Student: The target is the RNA-binding domain of transcription termination factor Rho from Streptobacillus moniliformis: LIYSYGELDIINETYGFLRNTPQNIDVYVSNSQIKKFGLRQGDVIVGEVRKPLNDEKNFGLLKLIYVNGEK

The starting antibody Fv, with heavy (HC) and light (LC) chains each numbered sequentially, is: VH: QVQLQQSGPRLVRPSQTLSLTCAISGDSVSTLKVEWNWIRQSPSRGLEWLGYTLLRSFWDNDYAVSVKSRITVNPDTSRNQFTLQLNSVTPEDTALYYCARNDDNGSLGYWGQGTLVTVSS VL: QSALTQPASVSGSPGQSITISCTGTSSDLGDDNYVSWYQQHPDKAPKVLLYYDSKRASGVSSRFSGSKSGNTASLTISGLQAEDQADYHCSSLVHPPRIVFGGGTKLTVL

The two are predicted to dock like this:
Amino acid sequence: LIYSYGELDIINETYGFLRNTPQNIDVYVSNSQIKKFGLRQGDVIVGEVRKPLNDEKNFGLLKLIYVNGEK
Amino acid sequence: QVQLQQSGPRLVRPSQTLSLTCAISGDSVSTLKVEWNWIRQSPSRGLEWLGYTLLRSFWDNDYAVSVKSRITVNPDTSRNQFTLQLNSVTPEDTALYYCARNDDNGSLGYWGQGTLVTVSS
Amino acid sequence: QSALTQPASVSGSPGQSITISCTGTSSDLGDDNYVSWYQQHPDKAPKVLLYYDSKRASGVSSRFSGSKSGNTASLTISGLQAEDQADYHCSSLVHPPRIVFGGGTKLTVL
Repeated sequence: LIYSYGELDIINETYGFLRNTPQNIDVYVSNSQIKKFGLRQGDVIVGEVRKPLNDEKNFGLLKLIYVNGEK
Repeated sequence: QVQLQQSGPRLVRPSQTLSLTCAISGDSVSTLKVEWNWIRQSPSRGLEWLGYTLLRSFWDNDYAVSVKSRITVNPDTSRNQFTLQLNSVTPEDTALYYCARNDDNGSLGYWGQGTLVTVSS
Repeated sequence: QSALTQPASVSGSPGQSITISCTGTSSDLGDDNYVSWYQQHPDKAPKVLLYYDSKRASGVSSRFSGSKSGNTASLTISGLQAEDQADYHCSSLVHPPRIVFGGGTKLTVL
């Protein structure tokens, strides 16, 4: 299991990245995750992540644990 | 009103580099979180997204797997434009090339006029 | 080969309704992948009709509607008119933030 955290930077109202992560590699956040959890620009997110797959540049968010310190 | 004006050669020889330019008016290539895309269209493959450049906390790029080893998309802030370079072209790269800008909803709302590029001896 | 599958052609008569399908794999066209639809008249660039699976772009007639179920998106055009004769393309936003297109559908209005 790999954990990460960062500040959500939403792109095009359809996806985002967690920035300033401990791995110094952004974490991709999907549109369904943003909608499902009502995520907003600048939210601080802690979650489980996966390493980049299939020529991807970024980690991917698997499981959201905390948003702005709340479960 | 955002407008995209394309320029570049119409004929490129095999093994050479295809270079196209998309000039922007009504917006800036440096506008944060706006994707500046290249797409091509051919009878055999239809529309094919090639890649983009995007300014967020840094200039970020991503490319279609099929061309990733040969493609570069670069912003040119001084001329308010962005470019496509596709290396080592073959006749399979013959297509109508478009530049495009996304809307806030992730769809491609602004398109250039298209440039038909033929790759042939 | 296009990542998304569309029928090559569809036809209908003025006033009727037609539907164009767009099918992909679960990774290319699923719950996480917003679908857009584009209309392209001859010698013109594509024009966005729908985004977010079913939302109409500004200025697009309510005769155009979209839906998505499972791994298939659909564009429905009701009250078919002669000017609807064009090519129609679906696209899907895939991870991240890549775009894949269907092969296109030529609509003929008879």

Tutor: All structures and effects on binding here are a model's predictions, with no measurements behind them.

Student: What does HC Asp104Lys do?

Tutor: The CDR-H3 aspartate only grazes target Asn12 and Glu13. The mutant is predicted to bind more tightly and becomes the current lead. Lysine rests against target Glu13, probably turning charge repulsion into attraction.

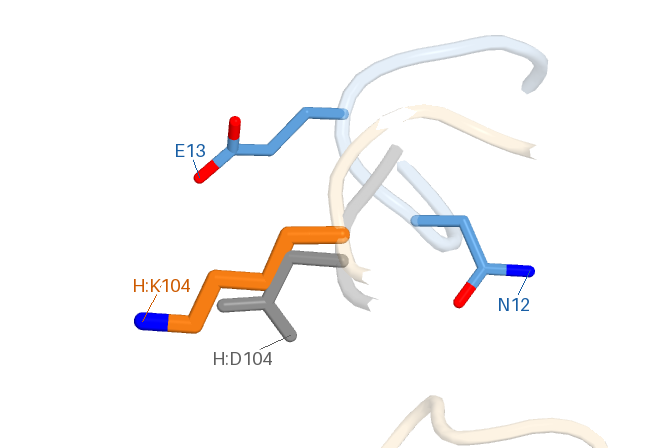
HC Asp104Lys, old side chain gray and new orange, with target Asn12 and Glu13 in blue. Dashes in these pictures mark polar contacts in a single prediction; the text goes by what most predictions agree on, which may be fewer bonds.

Student: And HC Glu35Thr, in CDR-H1?

Tutor: Glutamate hydrogen-bonds to target Asn12 and Tyr15. Replacing it is predicted to be harmful. Threonine makes no lasting contact, probably because it is too short.

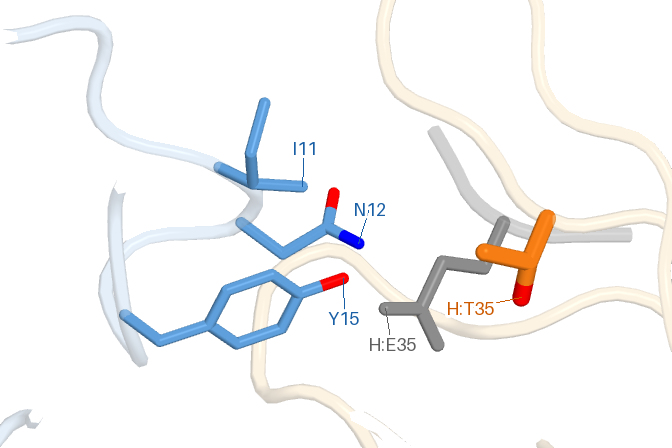
HC Glu35Thr with target Ile11, Asn12 and Tyr15.

Student: What about LC Pro96Arg?

Tutor: This CDR-L3 proline lies against target Glu56. The edit is predicted to be harmful, with some doubt. Arginine bonds to the backbone of target Asp55, but LC Pro97 leaves target Tyr15 and Phe17, perhaps a poor trade.

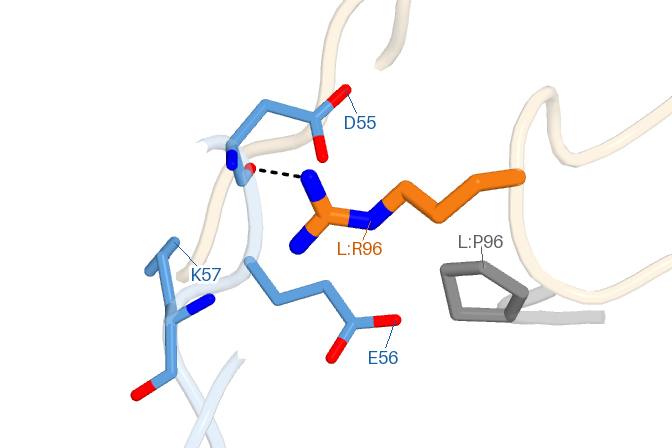
LC Pro96Arg, old binder overlaid on the new pose, with target Asp55, Glu56 and Lys57.

Student: How does HC Glu35Thr + LC Pro96Gly fare?

Tutor: The glutamate bonds to target Asn12 and Tyr15, and the proline touches target Glu56. Predicted binding is about unchanged, so the current lead stays. Threonine again loses the bonds, while glycine skims target Tyr15 and Tyr28. Since threonine alone is unfavorable, glycine may compensate.

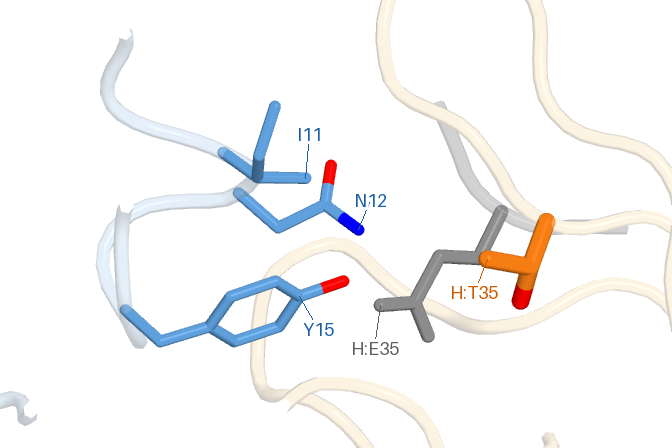
HC Glu35Thr in the double mutant, with target Ile11, Asn12 and Tyr15.

Student: And LC Asp32His + LC Arg98Asn?

Tutor: The CDR-L1 aspartate hydrogen-bonds to target Ser32, and the CDR-L3 arginine forms a salt bridge with target Asp55. This mutant is predicted to bind far more weakly. It cannot be placed reliably, so contacts cannot assign blame.

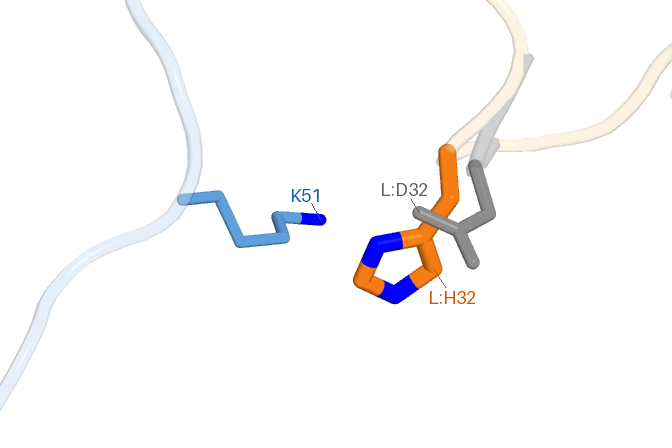
LC Asp32His, old binder overlaid on the new pose, with target Lys51.

Student: What happens with LC Pro96Gly + LC Pro97Gly?

Tutor: LC Pro96 meets target Glu56, and LC Pro97 sits against target Tyr15, Phe17 and Tyr28. Together the edits are predicted to be helpful, and both join the current lead. The glycines touch little, but LC Leu93 reaches target Tyr15, the LC Val94 backbone bonds to target Tyr28, and LC His95 meets target Glu56. A more flexible loop may let these neighbors settle.

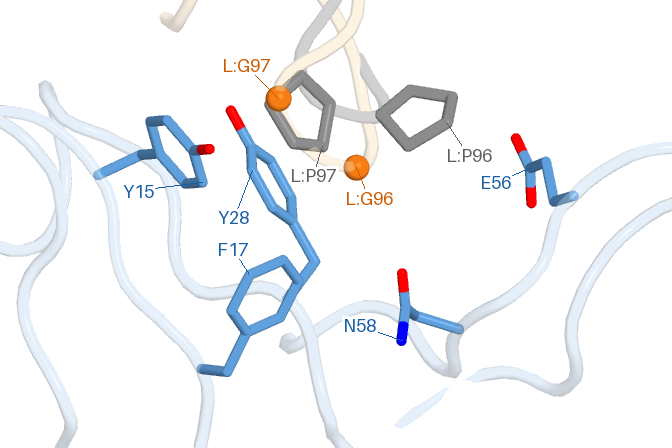
LC Pro96Gly + LC Pro97Gly with target Tyr15, Phe17, Tyr28, Glu56 and Asn58.

Student: And HC Asn102Asp?

Tutor: This CDR-H3 asparagine leans on target Asn12. The edit is predicted to be harmless but is not kept. Aspartate adds a hydrogen bond there, perhaps only repaying the cost of shedding water.

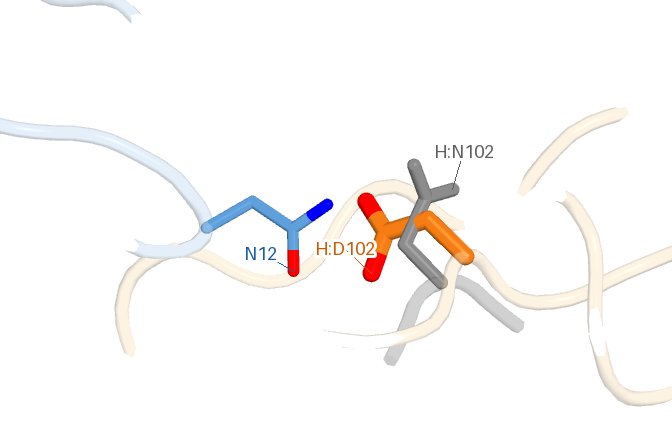
HC Asn102Asp with target Asn12.

Student: What does LC Leu93Ser do?

Tutor: Leucine, in CDR-L3, rests against target Tyr15. The mutant is predicted to bind more weakly. Small, polar serine loses that contact, suggesting the ring needs a larger, nonpolar partner.

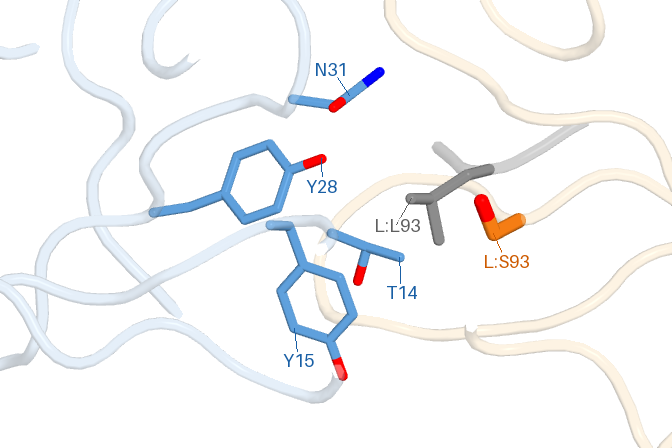
LC Leu93Ser with target Thr14, Tyr15, Tyr28 and Asn31.

Student: How about HC Asp103Gly + LC His95Tyr?

Tutor: The aspartate hardly reaches target Asn12. The histidine touches target Tyr28 and Glu56, and hydrogen-bonds to the target's Arg50 and Asn58 backbone. Predicted binding holds level, and neither edit is kept. Glycine has no stable contact, while tyrosine bonds to the target backbone from Asn58 to Gly60 but no longer to Arg50. Gains and losses may cancel.

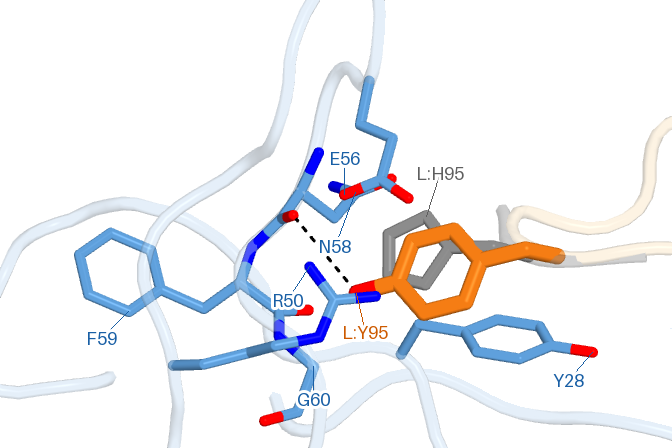
LC His95Tyr with target Tyr28, Arg50, Glu56 and Asn58 through Gly60.

Student: And LC Asp32Asn?

Tutor: Aspartate touches target Ser30 and hydrogen-bonds to target Ser32. The edit is predicted to be slightly harmful. Asparagine preserves both contacts, so the charged group may simply accept the bond better.

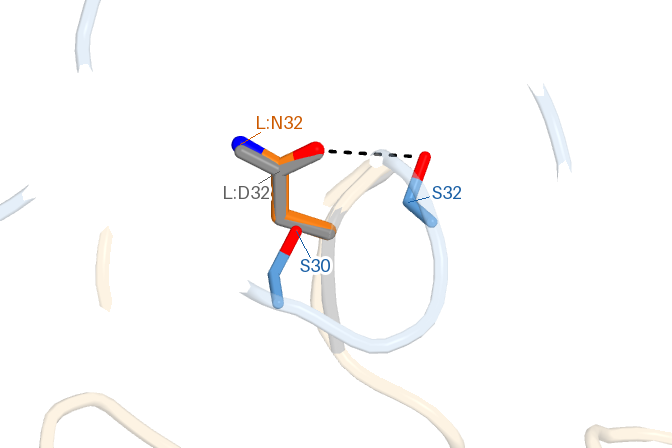
LC Asp32Asn with target Ser30 and Ser32.

Student: What about LC His95Pro?

Tutor: Histidine engages target Tyr28, Arg50, Glu56 and Asn58. With proline, the antibody is predicted to bind more weakly. Of those partners only Tyr28 remains, probably because proline lacks histidine's reach and hydrogen-bonding groups.

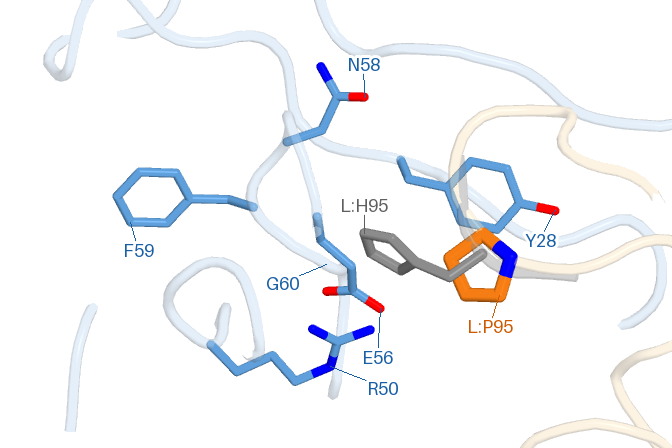
LC His95Pro with target Tyr28, Arg50, Glu56 and Asn58 through Gly60.

Student: And HC Lys33Gln + LC Asp32Asn?

Tutor: The CDR-H1 lysine forms a salt bridge with target Asp9, touches target Ile11 and shares a backbone bond with target Asn12. The aspartate meets target Ser30 and Ser32. The pair is predicted to be very harmful, leaving no trustworthy placement. Since LC Asp32Asn alone costs little, losing the lysine probably matters more.

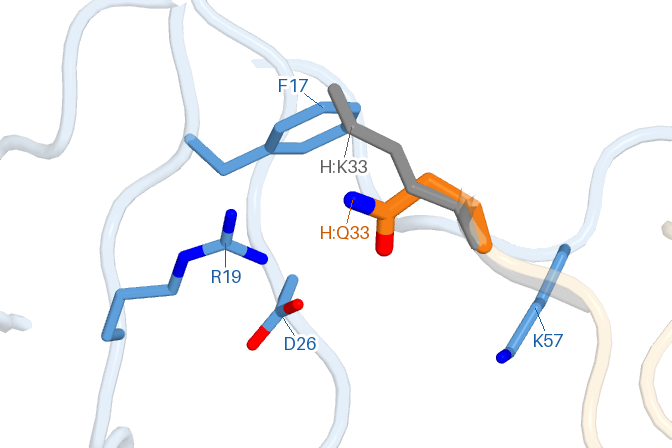
HC Lys33Gln, old binder overlaid on the new pose, with target Phe17, Arg19, Asp26 and Lys57.

Student: What does LC Asp32Thr do?

Tutor: It replaces that same partner of target Ser30 and Ser32. The mutant is predicted to bind far more weakly. Its contacts are too uncertain to read, but branched threonine may fail to mimic aspartate's shape as asparagine does.

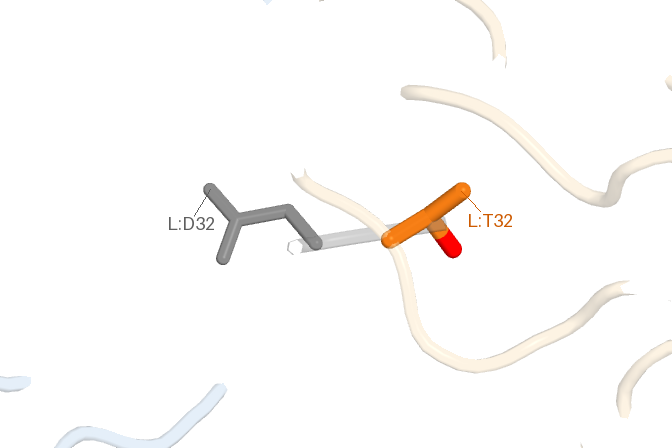
LC Asp32Thr, old binder overlaid on the new pose, with no target residue near enough to draw.

Student: And LC Tyr34Val?

Tutor: This CDR-L1 tyrosine lies against Asn31 in the target's helix. Valine is predicted to be helpful and enters the current lead. It keeps that contact, while the HC Gly106 backbone gains a bond to target Thr14, and LC Asp32 one to target Ser30. Less bulk may allow a closer fit.

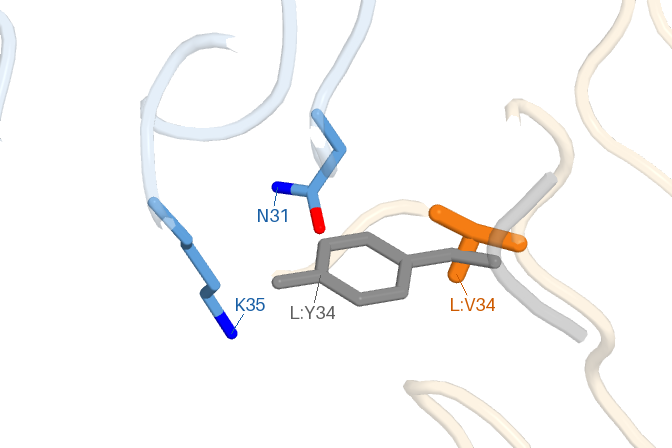
LC Tyr34Val with target Asn31 and Lys35.

Student: How does HC Asn102Asp + LC Leu93Ile fare?

Tutor: The asparagine touches target Asn12, and the leucine target Tyr15. Predicted to bind slightly more tightly, this mutant becomes the current lead. Both contacts persist, while HC Asp62 gains a salt bridge to target Lys57 and HC Arg56 loses one to target Asp9. These shifts do not clearly explain the gain or single out either edit.

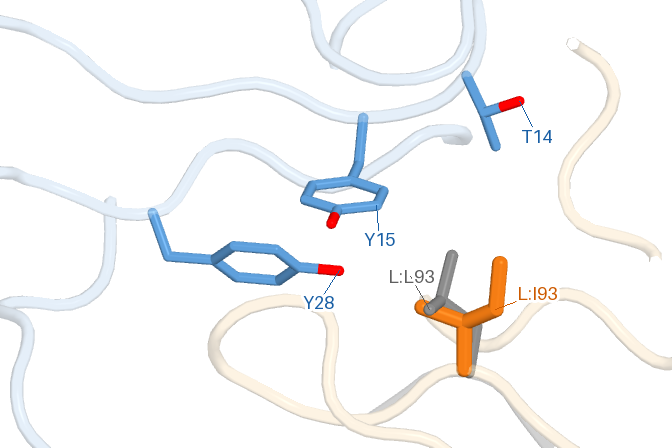
LC Leu93Ile with target Thr14, Tyr15 and Tyr28.

Student: What about HC Gly106Ser?

Tutor: This CDR-H3 glycine bonds through its backbone to target Thr14. Serine is predicted to be harmless but is not adopted. The bond survives, presumably because it needs no side chain.

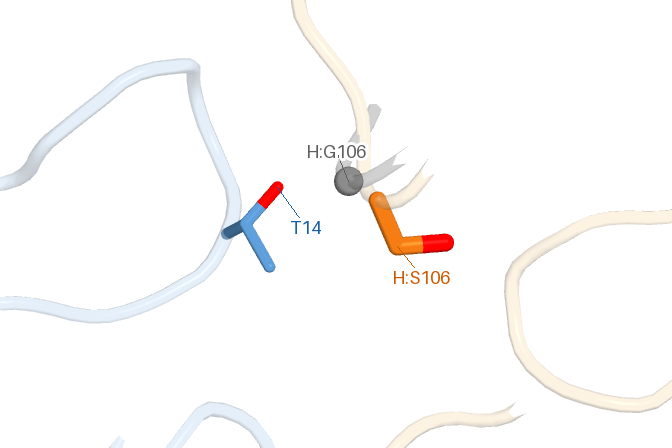
HC Gly106Ser with target Thr14.

Student: And HC Lys104Ser + LC Val94Pro?

Tutor: Lysine rests on target Glu13, and valine just brushes target Tyr28. The combination is predicted to be very harmful, and no dependable arrangement emerges. Lost charge attraction, a distorted CDR-L3 or both could be responsible.

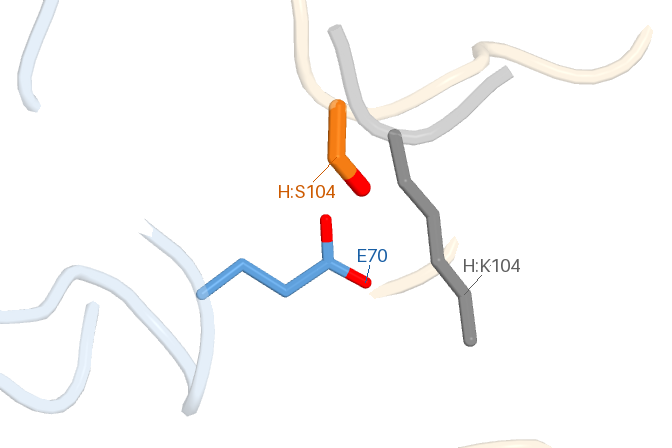
HC Lys104Ser, old binder overlaid on the new pose, with target Glu70.

Student: What does LC Gly96Pro do?

Tutor: Glycine lightly touches target Tyr15, Phe17, Tyr28 and Asn58. The mutant is predicted to bind far more weakly. Proline presses on target Phe17 and Asn58, while HC Lys33 and HC Asp102 lose contacts with target Asn12. A stiffer loop may shift the whole antibody.

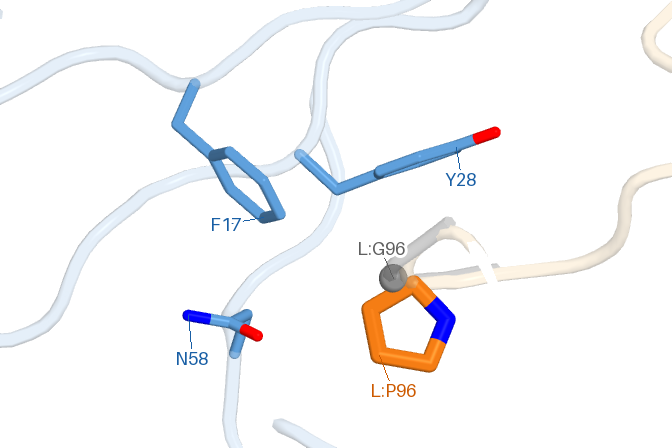
LC Gly96Pro with target Phe17, Tyr28 and Asn58.

Student: Which design is best overall?

Tutor: The one carrying HC Asn102Asp + HC Asp104Lys + LC Tyr34Val + LC Leu93Ile + LC Pro96Gly + LC Pro97Gly. It is predicted to bind far more tightly than the start, and its modelled interface is confident: VH: QVQLQQSGPRLVRPSQTLSLTCAISGDSVSTLKVEWNWIRQSPSRGLEWLGYTLLRSFWDNDYAVSVKSRITVNPDTSRNQFTLQLNSVTPEDTALYYCARDDKNGSLGYWGQGTLVTVSS VL: QSALTQPASVSGSPGQSITISCTGTSSDLGDDNVVSWYQQHPDKAPKVLLYYDSKRASGVSSRFSGSKSGNTASLTISGLQAEDQADYHCSSIVHGGRIVFGGGTKLTVL

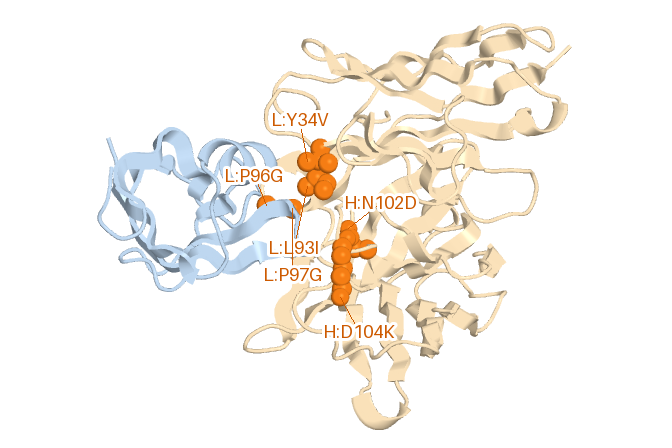
The final complex, target pale blue and binder pale orange, with side chains that differ from the start as orange spheres.

Student: So what does this target want from a binder?

Tutor: Along the target's stretch from Asp9 to Tyr15, the predictions favor lysines at HC 33 and HC 104 facing the acidic residues, a long hydrogen-bonding glutamate at HC 35, and nonpolar leucine or isoleucine at LC 93. Near the target's helix, they favor aspartate at LC 32 and compact valine at LC 34. In CDR-L3, they prefer a hydrogen-bonding ring at LC 95, followed by flexible glycines at LC 96 and LC 97.

They argue against proline at LC 95 or LC 96, threonine at LC 32, aspartate at HC 104, and short polar side chains at HC 35 or LC 93.